The target is a putative acetyltransferase.

Target sequence: MSKEINIRPFIQKDFQRLCQIHDPARQEELDLANLSEAFIPLSIAADREGLFDYQILVAEMEGFVVGFVAFTDDELAWLYVDREYSRLGIGTSLVNVVLKKMHEPISIEVLNGNTPALNFYQKFGFEIVKTESGQMPGNEEFSVTVHILRK

Starting binder sequence: MSRLRRRSMRLFYRIYRRAYRRARRSRSMDERDRELLEYAKRVLRRWIRRNDPEEARELLRKIEELLEEYR

Folding the sequences together gives this model.
């Protein structure tokens, strides 16, 4: 039995739930990149990285928020799905919706070592065009290497 | 300047402009804005020690002036 995924604009009351989704998923992402000590919770990162300057959509199942995406016209900047709701097509649904709103060329940054994210985005036609190292925005004491994907 | 550093600079300018506008309007500094300005100041000072980009020096001076004005 399939459940409907409803995608709607973010509202401020969702923010606590976004933190619950983001924080465990972000830790896993950092672990894959050997940056486990660079974790900052969304409650801090949102202001440092300007989350609320992005357009934000949330994915709901039966009124429960289970994922979100933050983007501009040409950058997909944040995408997180609740780990307890993996493999239900939530990430795919969010990406399909935002790609219809965005303008090519579209950029995504993926941490070096995050192979699952690379494989996921490549299914939508994104390809690595550059790999860069620098200081992590929002947490600049840590060095980071990112793949820049473009479609 | 690298793509990642350019992104951090844009975020630091956003932090500064937002804090400046709110402090002028309310005639006091919001403590969350103070924390973000202190974070930006700390990073900019470190960059200037290792590298001397004019843009970072200019923003650092503006942030220091704002923090001093609303001490």

All structures and effects on binding described here come from computation, not from experiment.

## Design 1: Position 32

Arg32→Lys, in the binder's second helix, is predicted to be neutral. Both side chains form a salt bridge with target Asp47, so either positive group appears to serve. The starting design is kept.

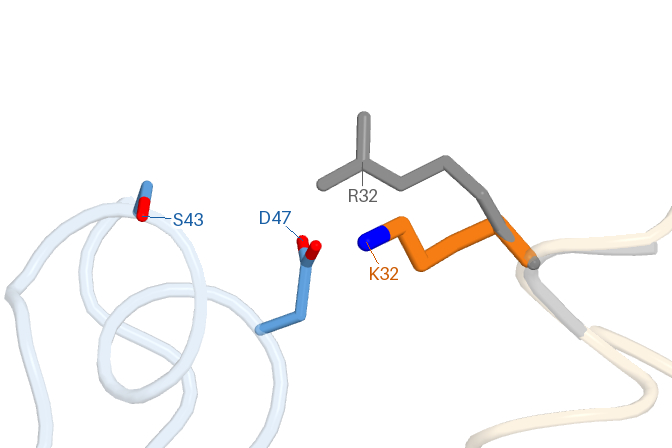
Arg32→Lys near target Ser43 and Asp47, with the old side chain gray, the new one orange and target residues blue. Here and below, any dashes link polar atoms that lie close in one sampled model; the discussion ignores those that don't recur across predictions.

## Design 2: Positions 7, 11 and 47

Together, Arg7→Lys, Leu11→Asn and Trp47→Leu are predicted to boost binding. In the first helix, Lys7 keeps the salt bridges to target Glu75 and Glu109 and now also packs against Glu109. Asn11 touches target Arg48 as well as Glu49, a charged patch that may suit a polar amide. Leu47, in the second helix, gives up tryptophan's hydrogen bond to target Gln135. No single change can be credited, and all three enter the best design so far.

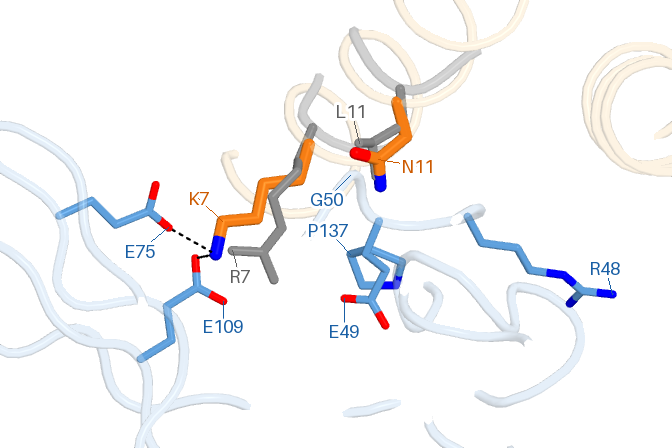
Arg7→Lys and Leu11→Asn with target Arg48, Glu49, Glu75, Glu109 and Pro137.

## Design 3: Positions 4, 11 and 12

Leu4→Ile, Asn11→Lys and Phe12→Asn, all in the first helix, are predicted to diminish binding sharply. Leu4 had nestled against target residues 132–134, Pro137, Val144 and Val146. The new complex cannot be modelled reliably, so contacts cannot explain the loss. The changes are dropped.

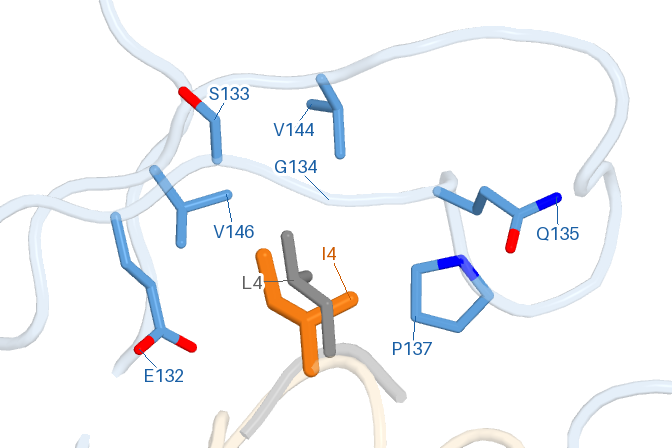
Leu4→Ile with target residues 132–135, Pro137, Val144 and Val146.

## Design 4: Positions 3, 11 and 47

The combination Arg3→Val, Asn11→Val and Leu47→Met is predicted to be strongly deleterious. Val3 loses arginine's salt bridge to target Glu109, its hydrogen bond to Ser107 and its packing against Ile148. Val11 no longer reaches target Arg48, and Met47 finds no lasting partner. These losses may add up, but their shares are unknown, and none of the changes is kept.

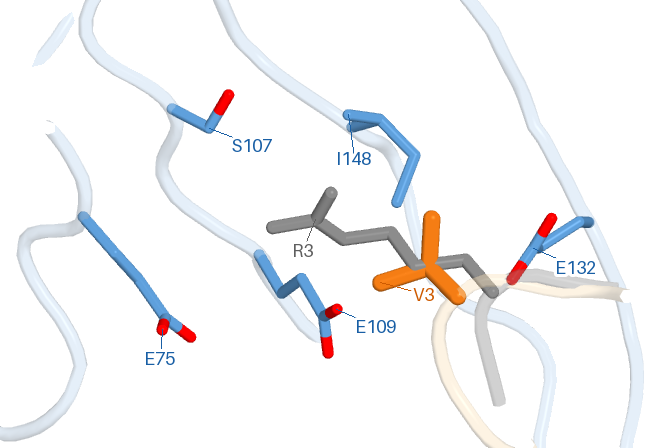
Arg3→Val with target Ser107, Glu109, Glu132 and Ile148.

## Design 5: Position 50

Arg50→Met is predicted to leave binding unchanged. Here the arginine, in the second helix, has no stable target contact, and methionine only grazes target Gln135. Design 2 remains the best design so far.

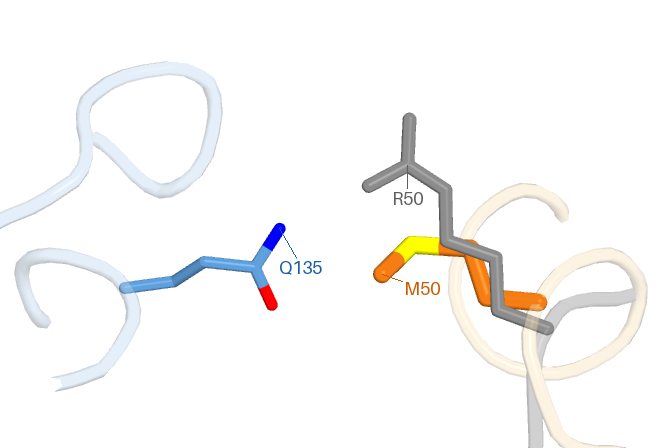
Arg50→Met beside target Gln135.

## Design 6: Positions 4, 14 and 18

Leu4→Tyr, Arg14→Tyr and Arg18→Leu are predicted to diminish binding. Tyr4 covers the same surface as leucine but lacks its backbone hydrogen bond to target Glu132. Tyr14 rests against target Asp53 without forming a salt bridge, while position 18 stays clear of the target. Removing two positive charges opposite an acidic surface may contribute. The set is discarded.

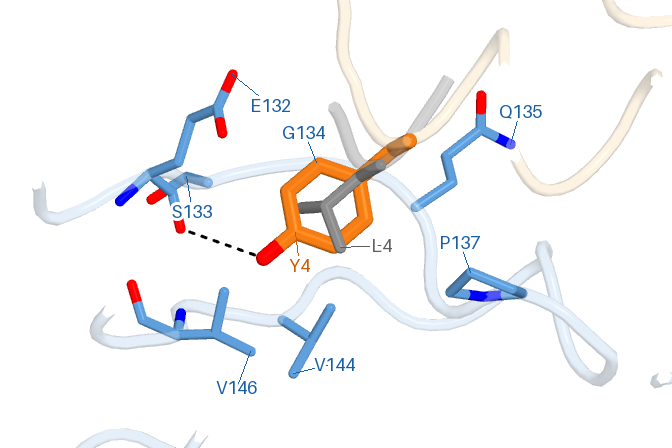
Leu4→Tyr with target residues 132–135, Pro137, Val144 and Val146.

## Design 7: Position 2

Ser2→Asn, just before the first helix, is predicted to be neutral. Serine scarcely meets the target, whereas asparagine hydrogen-bonds to target Glu132 and the backbone of Ser133. Binder Arg3 and Leu4 each lose some packing, which may offset the gain. Serine stays.

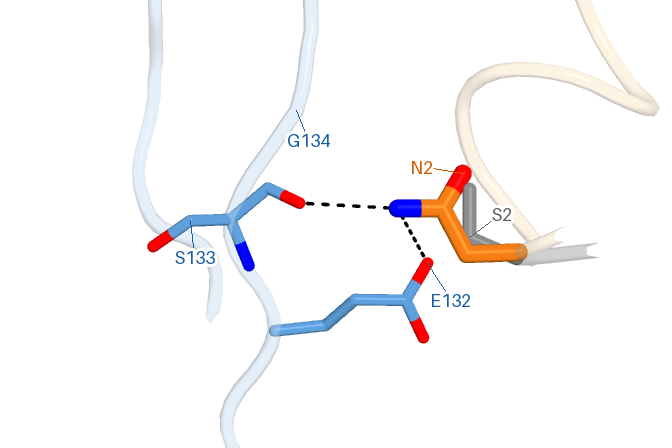
Ser2→Asn beside target Glu132, Ser133 and Gly134.

## Design 8: Positions 2, 4 and 8

A large drop in binding is predicted for Ser2→His, Leu4→Trp and Ser8→Arg. His2 makes no lasting contact, Trp4 leaves target Pro137 and Val144 for Glu109, and Arg8 trades serine's hydrogen bond to target Glu140 for one to Gln135. Binder Arg3 also loses packing. The larger side chains plausibly push the first helix out of place, and they are not retained.

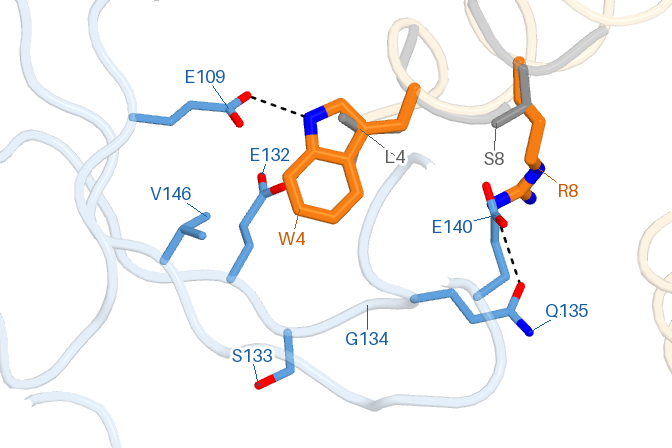
Leu4→Trp and Ser8→Arg, with the old binder overlaid on the new pose, near target Glu109, Gln135, Glu140 and Val146.

## Design 9: Positions 4, 32 and 43

Leu4→Phe, Arg32→Pro and Val43→Leu are predicted to be deleterious. Phe4 keeps leucine's packing but not the backbone hydrogen bond to target Glu132. Pro32 forfeits the salt bridge to target Asp47 and may strain the second helix. Leu43 still touches target Glu140, but binder Tyr39 loses its packing there and its hydrogen bond to target Gly138. Design 2 stands.

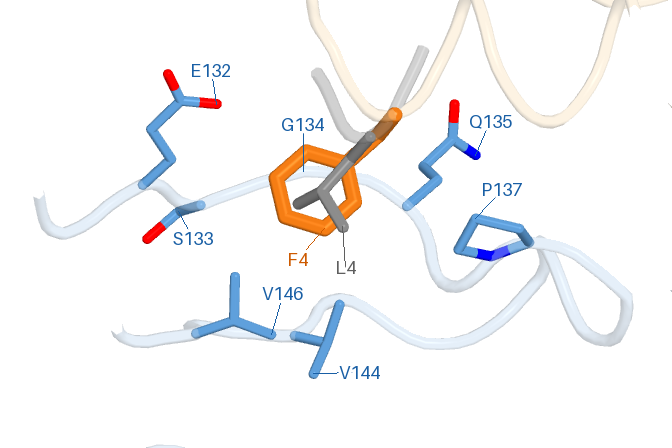
Leu4→Phe with target residues 132–135, Pro137, Val144 and Val146.

## Design 10: Positions 26, 32 and 43

Ser26→Ala, Arg32→Lys and Val43→Ala are predicted to be beneficial. Position 26, in the first helix, lies away from the target, and Lys32, neutral on its own earlier, preserves the bridge to target Asp47. Ala43 still contacts target Glu140, while binder Phe12, Arg46 and Leu47 gain packing against target Glu140, Glu141 and Gln135, respectively. The smaller alanine may let this loop settle closer, although it is not tested alone. This becomes the best design so far.

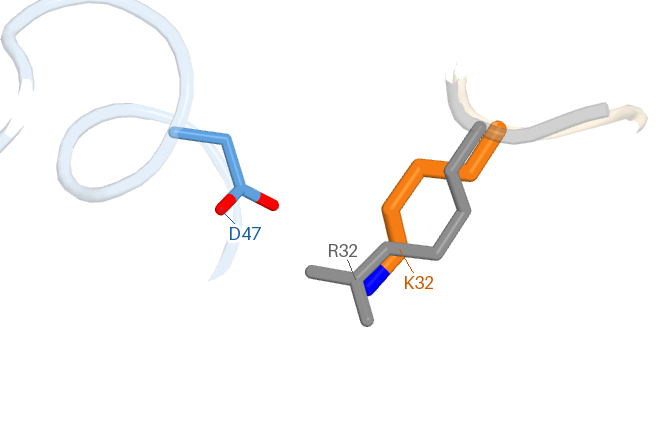
Arg32→Lys beside target Asp47.

## Design 11: Position 50

On this new background, Arg50→Met is predicted to have no appreciable effect. Arginine now hydrogen-bonds to target Gln135 and packs against it, while methionine keeps only the packing. The hydrogen bond therefore seems dispensable, but arginine is retained.

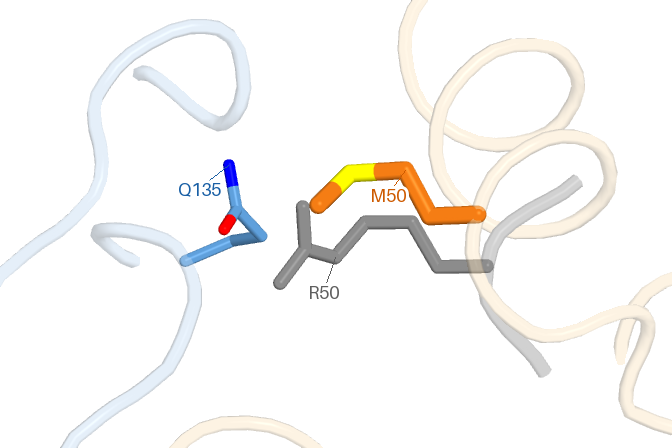
Arg50→Met next to target Gln135.

## Design 12: Position 53

Pro53→Ala is predicted to boost binding. Neither residue, in the loop after the second helix, touches the target, so contacts do not explain the gain. Releasing proline's backbone constraint could have an indirect effect. Ala53 joins the best design so far.

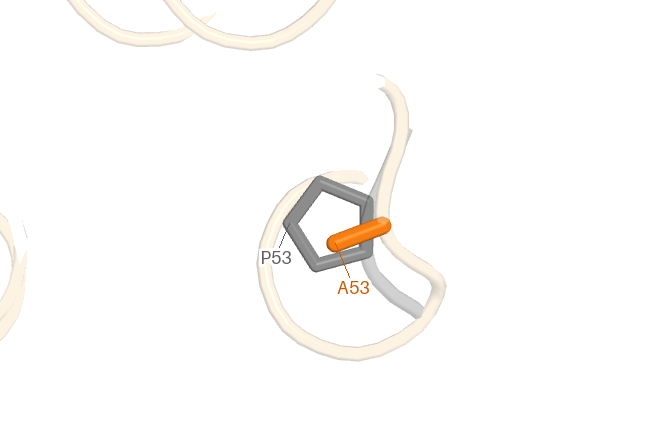
Pro53→Ala, with no target residue close enough to be drawn.

## Design 13: Position 12

The change Phe12→Val is predicted to be neutral. The shorter valine no longer reaches target Glu140, suggesting that the aromatic ring contributes little there. Nearby, binder Leu47 loses packing against target Gln135 as Arg46 gains a backbone hydrogen bond to it. Phe12 stays.

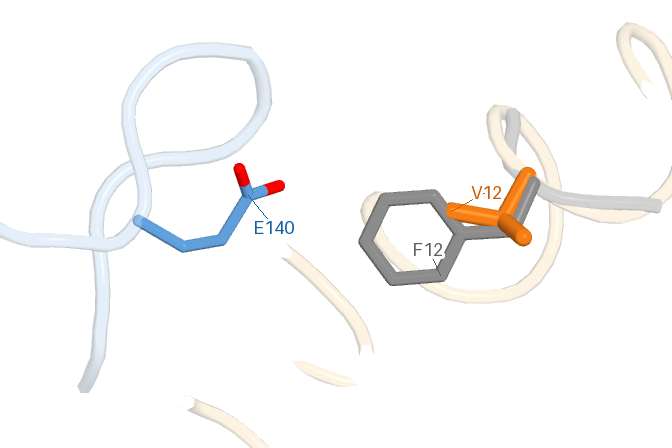
Phe12→Val near target Glu140.

## Design 14: Positions 3, 7 and 50

Arg3→Lys, Lys7→Tyr and Arg50→His are predicted to leave binding much as it was. Lys3 loses the salt bridge to target Glu109 but hydrogen-bonds to Ser107. Tyr7 replaces the salt bridges to target Glu75 and Glu109 with hydrogen bonds and packing, so a neutral donor can apparently serve these carboxylates. His50 keeps only the packing against target Gln135. Design 12 remains the best design so far.

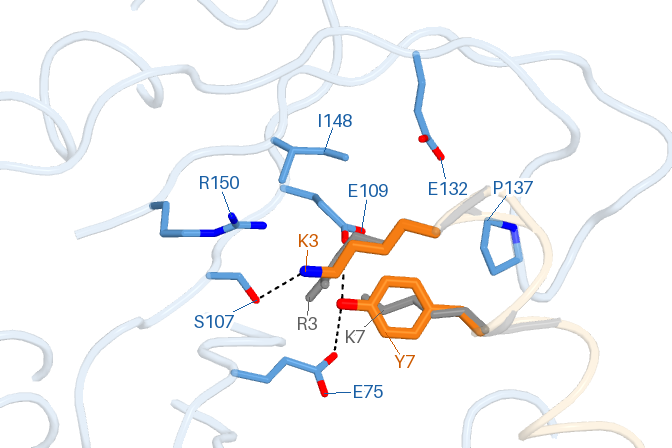
Arg3→Lys and Lys7→Tyr with target Glu75, Ser107, Glu109, Pro137 and Ile148.

## Design 15: Position 39

No real change in binding is predicted for Tyr39→Trp, in the second helix. Tryptophan still lies against target Arg48 and Gly138 but loses the hydrogen bonds to Gly138 and Glu140. Binder Arg42 also ceases to sit near the like charge of target Arg48, which may compensate. Tyrosine is kept.

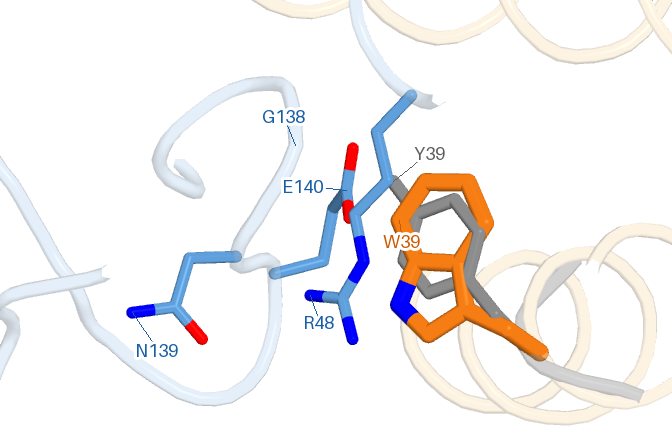
Tyr39→Trp with target Arg48, Gly138, Asn139 and Glu140.

## Design 16: Positions 4, 42 and 50

Leu4→Met, Arg42→Asn and Arg50→Trp are together predicted to be neutral. Flexible, hydrophobic methionine reproduces leucine's contacts, including the backbone hydrogen bond to target Glu132. Asn42 removes the positive charge beside target Arg48, while Trp50 only brushes target Gln135. With no net gain, the changes are set aside.

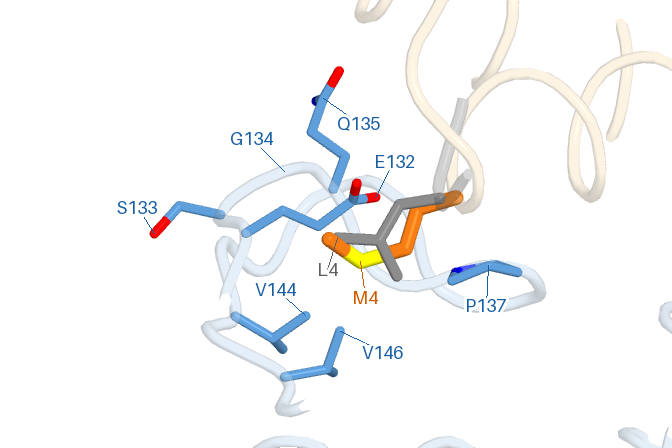
Leu4→Met with target residues 132–135, Pro137, Val144 and Val146.

## Design 17: Positions 3, 4 and 50

Arg3→Val, Leu4→Tyr and Arg50→Tyr are predicted to leave binding about the same. Val3 gives up the salt bridge but this time packs against target Glu109 and Ile148. Tyr4 shifts toward target Glu109 and Met136 while holding Pro137, Val144 and Val146, and Tyr50 rests on target Gln135. Val3 and Tyr4 each appeared in a weaker-predicted design earlier, so their effects seem to depend on context. Nothing is carried forward.

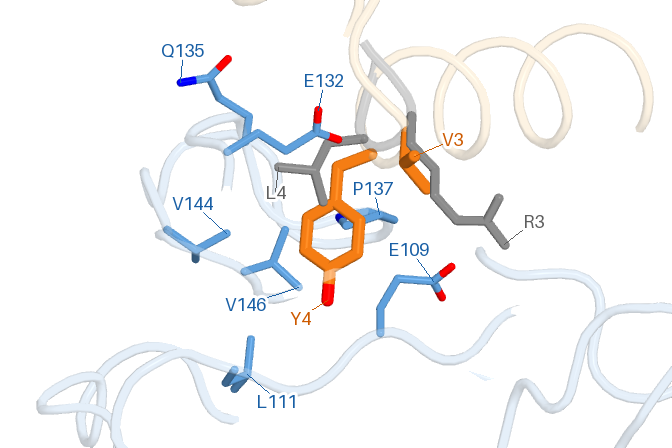
Leu4→Tyr and Arg3→Val with target Glu109, Glu132, Pro137, Val144 and Val146.

## Design 18: Positions 3, 12 and 47

Arg3→Lys, Phe12→Met and Leu47→Ile are predicted to diminish binding. Lys3 again exchanges the bridge to target Glu109 for a hydrogen bond to Ser107, Met12 loses target Glu140, and Ile47 hardly reaches target Gln135. Similar losses were tolerated separately, so they may matter only in combination. The changes are dropped.

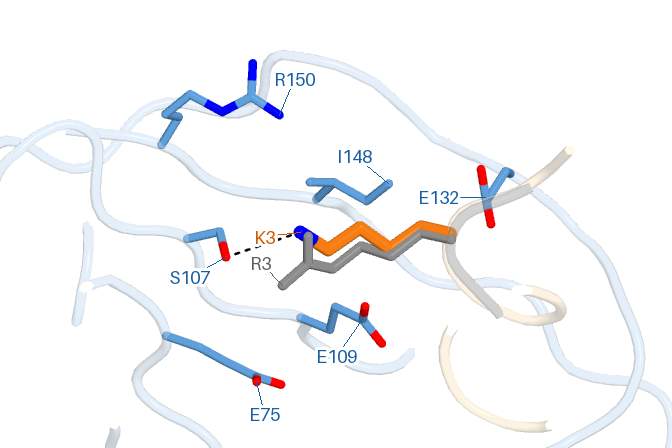
Arg3→Lys with target Ser107, Glu109, Glu132, Ile148 and Arg150.

## Design 19: Positions 4, 46 and 47

Leu4→Pro, Arg46→Met and Leu47→Val are predicted to be neutral. Proline, which has no backbone NH, loses the hydrogen bond to target Glu132 but still packs against Gly134, Pro137, Val144 and Val146. Met46 keeps contact with target Glu141 and adds a backbone hydrogen bond to Gln135, while Val47 moves to target Glu140. The set is not adopted.

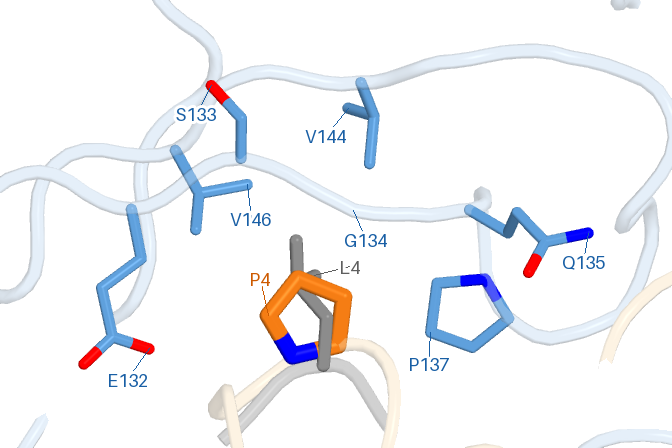
Leu4→Pro with target residues 132–135, Pro137, Val144 and Val146.

## The final design

Design 12 is the best overall, with a confidently modelled interface and far better predicted binding than the start. It carries Arg7→Lys, Leu11→Asn, Ser26→Ala, Arg32→Lys, Val43→Ala, Trp47→Leu and Pro53→Ala.

Final binder sequence: MSRLRRKSMRNFYRIYRRAYRRARRARSMDEKDRELLEYAKRALRRLIRRNDAEEARELLRKIEELLEEYR

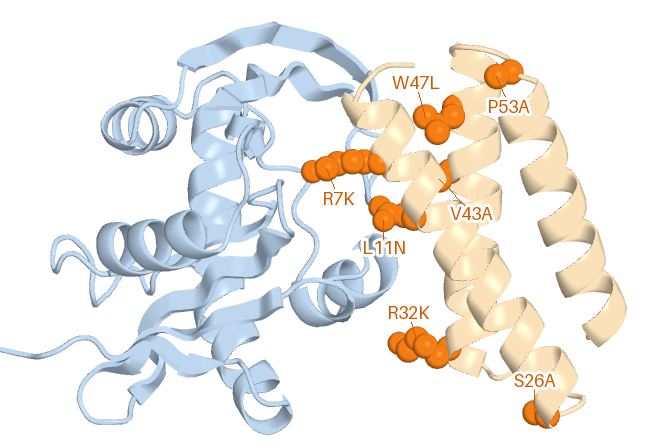
The final complex, with the target pale blue, the binder pale orange and side chains that differ from the start as orange spheres.

## What the target asks of a binder

The predictions favor a hydrophobic side chain at binder position 4, such as leucine or methionine, seated against target Pro137, Val144 and Val146. Around it, they favor positive or hydrogen-bonding groups facing acidic residues: position 7 toward target Glu75 and Glu109, position 14 toward Asp53, and a small donor at position 8 toward Glu140. Position 3 packs against target Glu109 and Ile148, and its charge is not always needed. Asn11 faces target Arg48 and Glu49.

On the second helix, the favored pattern is an aromatic residue at 39 against target Arg48 and Gly138, a small one at 43 beside Glu140, and leucine at 47 near Gln135. Position 50 tolerates varied side chains, and alanine is preferred to proline at 53.

The predictions argue against enlarging positions 2, 4 and 8 together, and against shedding several contacts at once. They also cast doubt on proline at 32 and on replacing Asn11 with lysine or valine, although these changes appear only in combinations.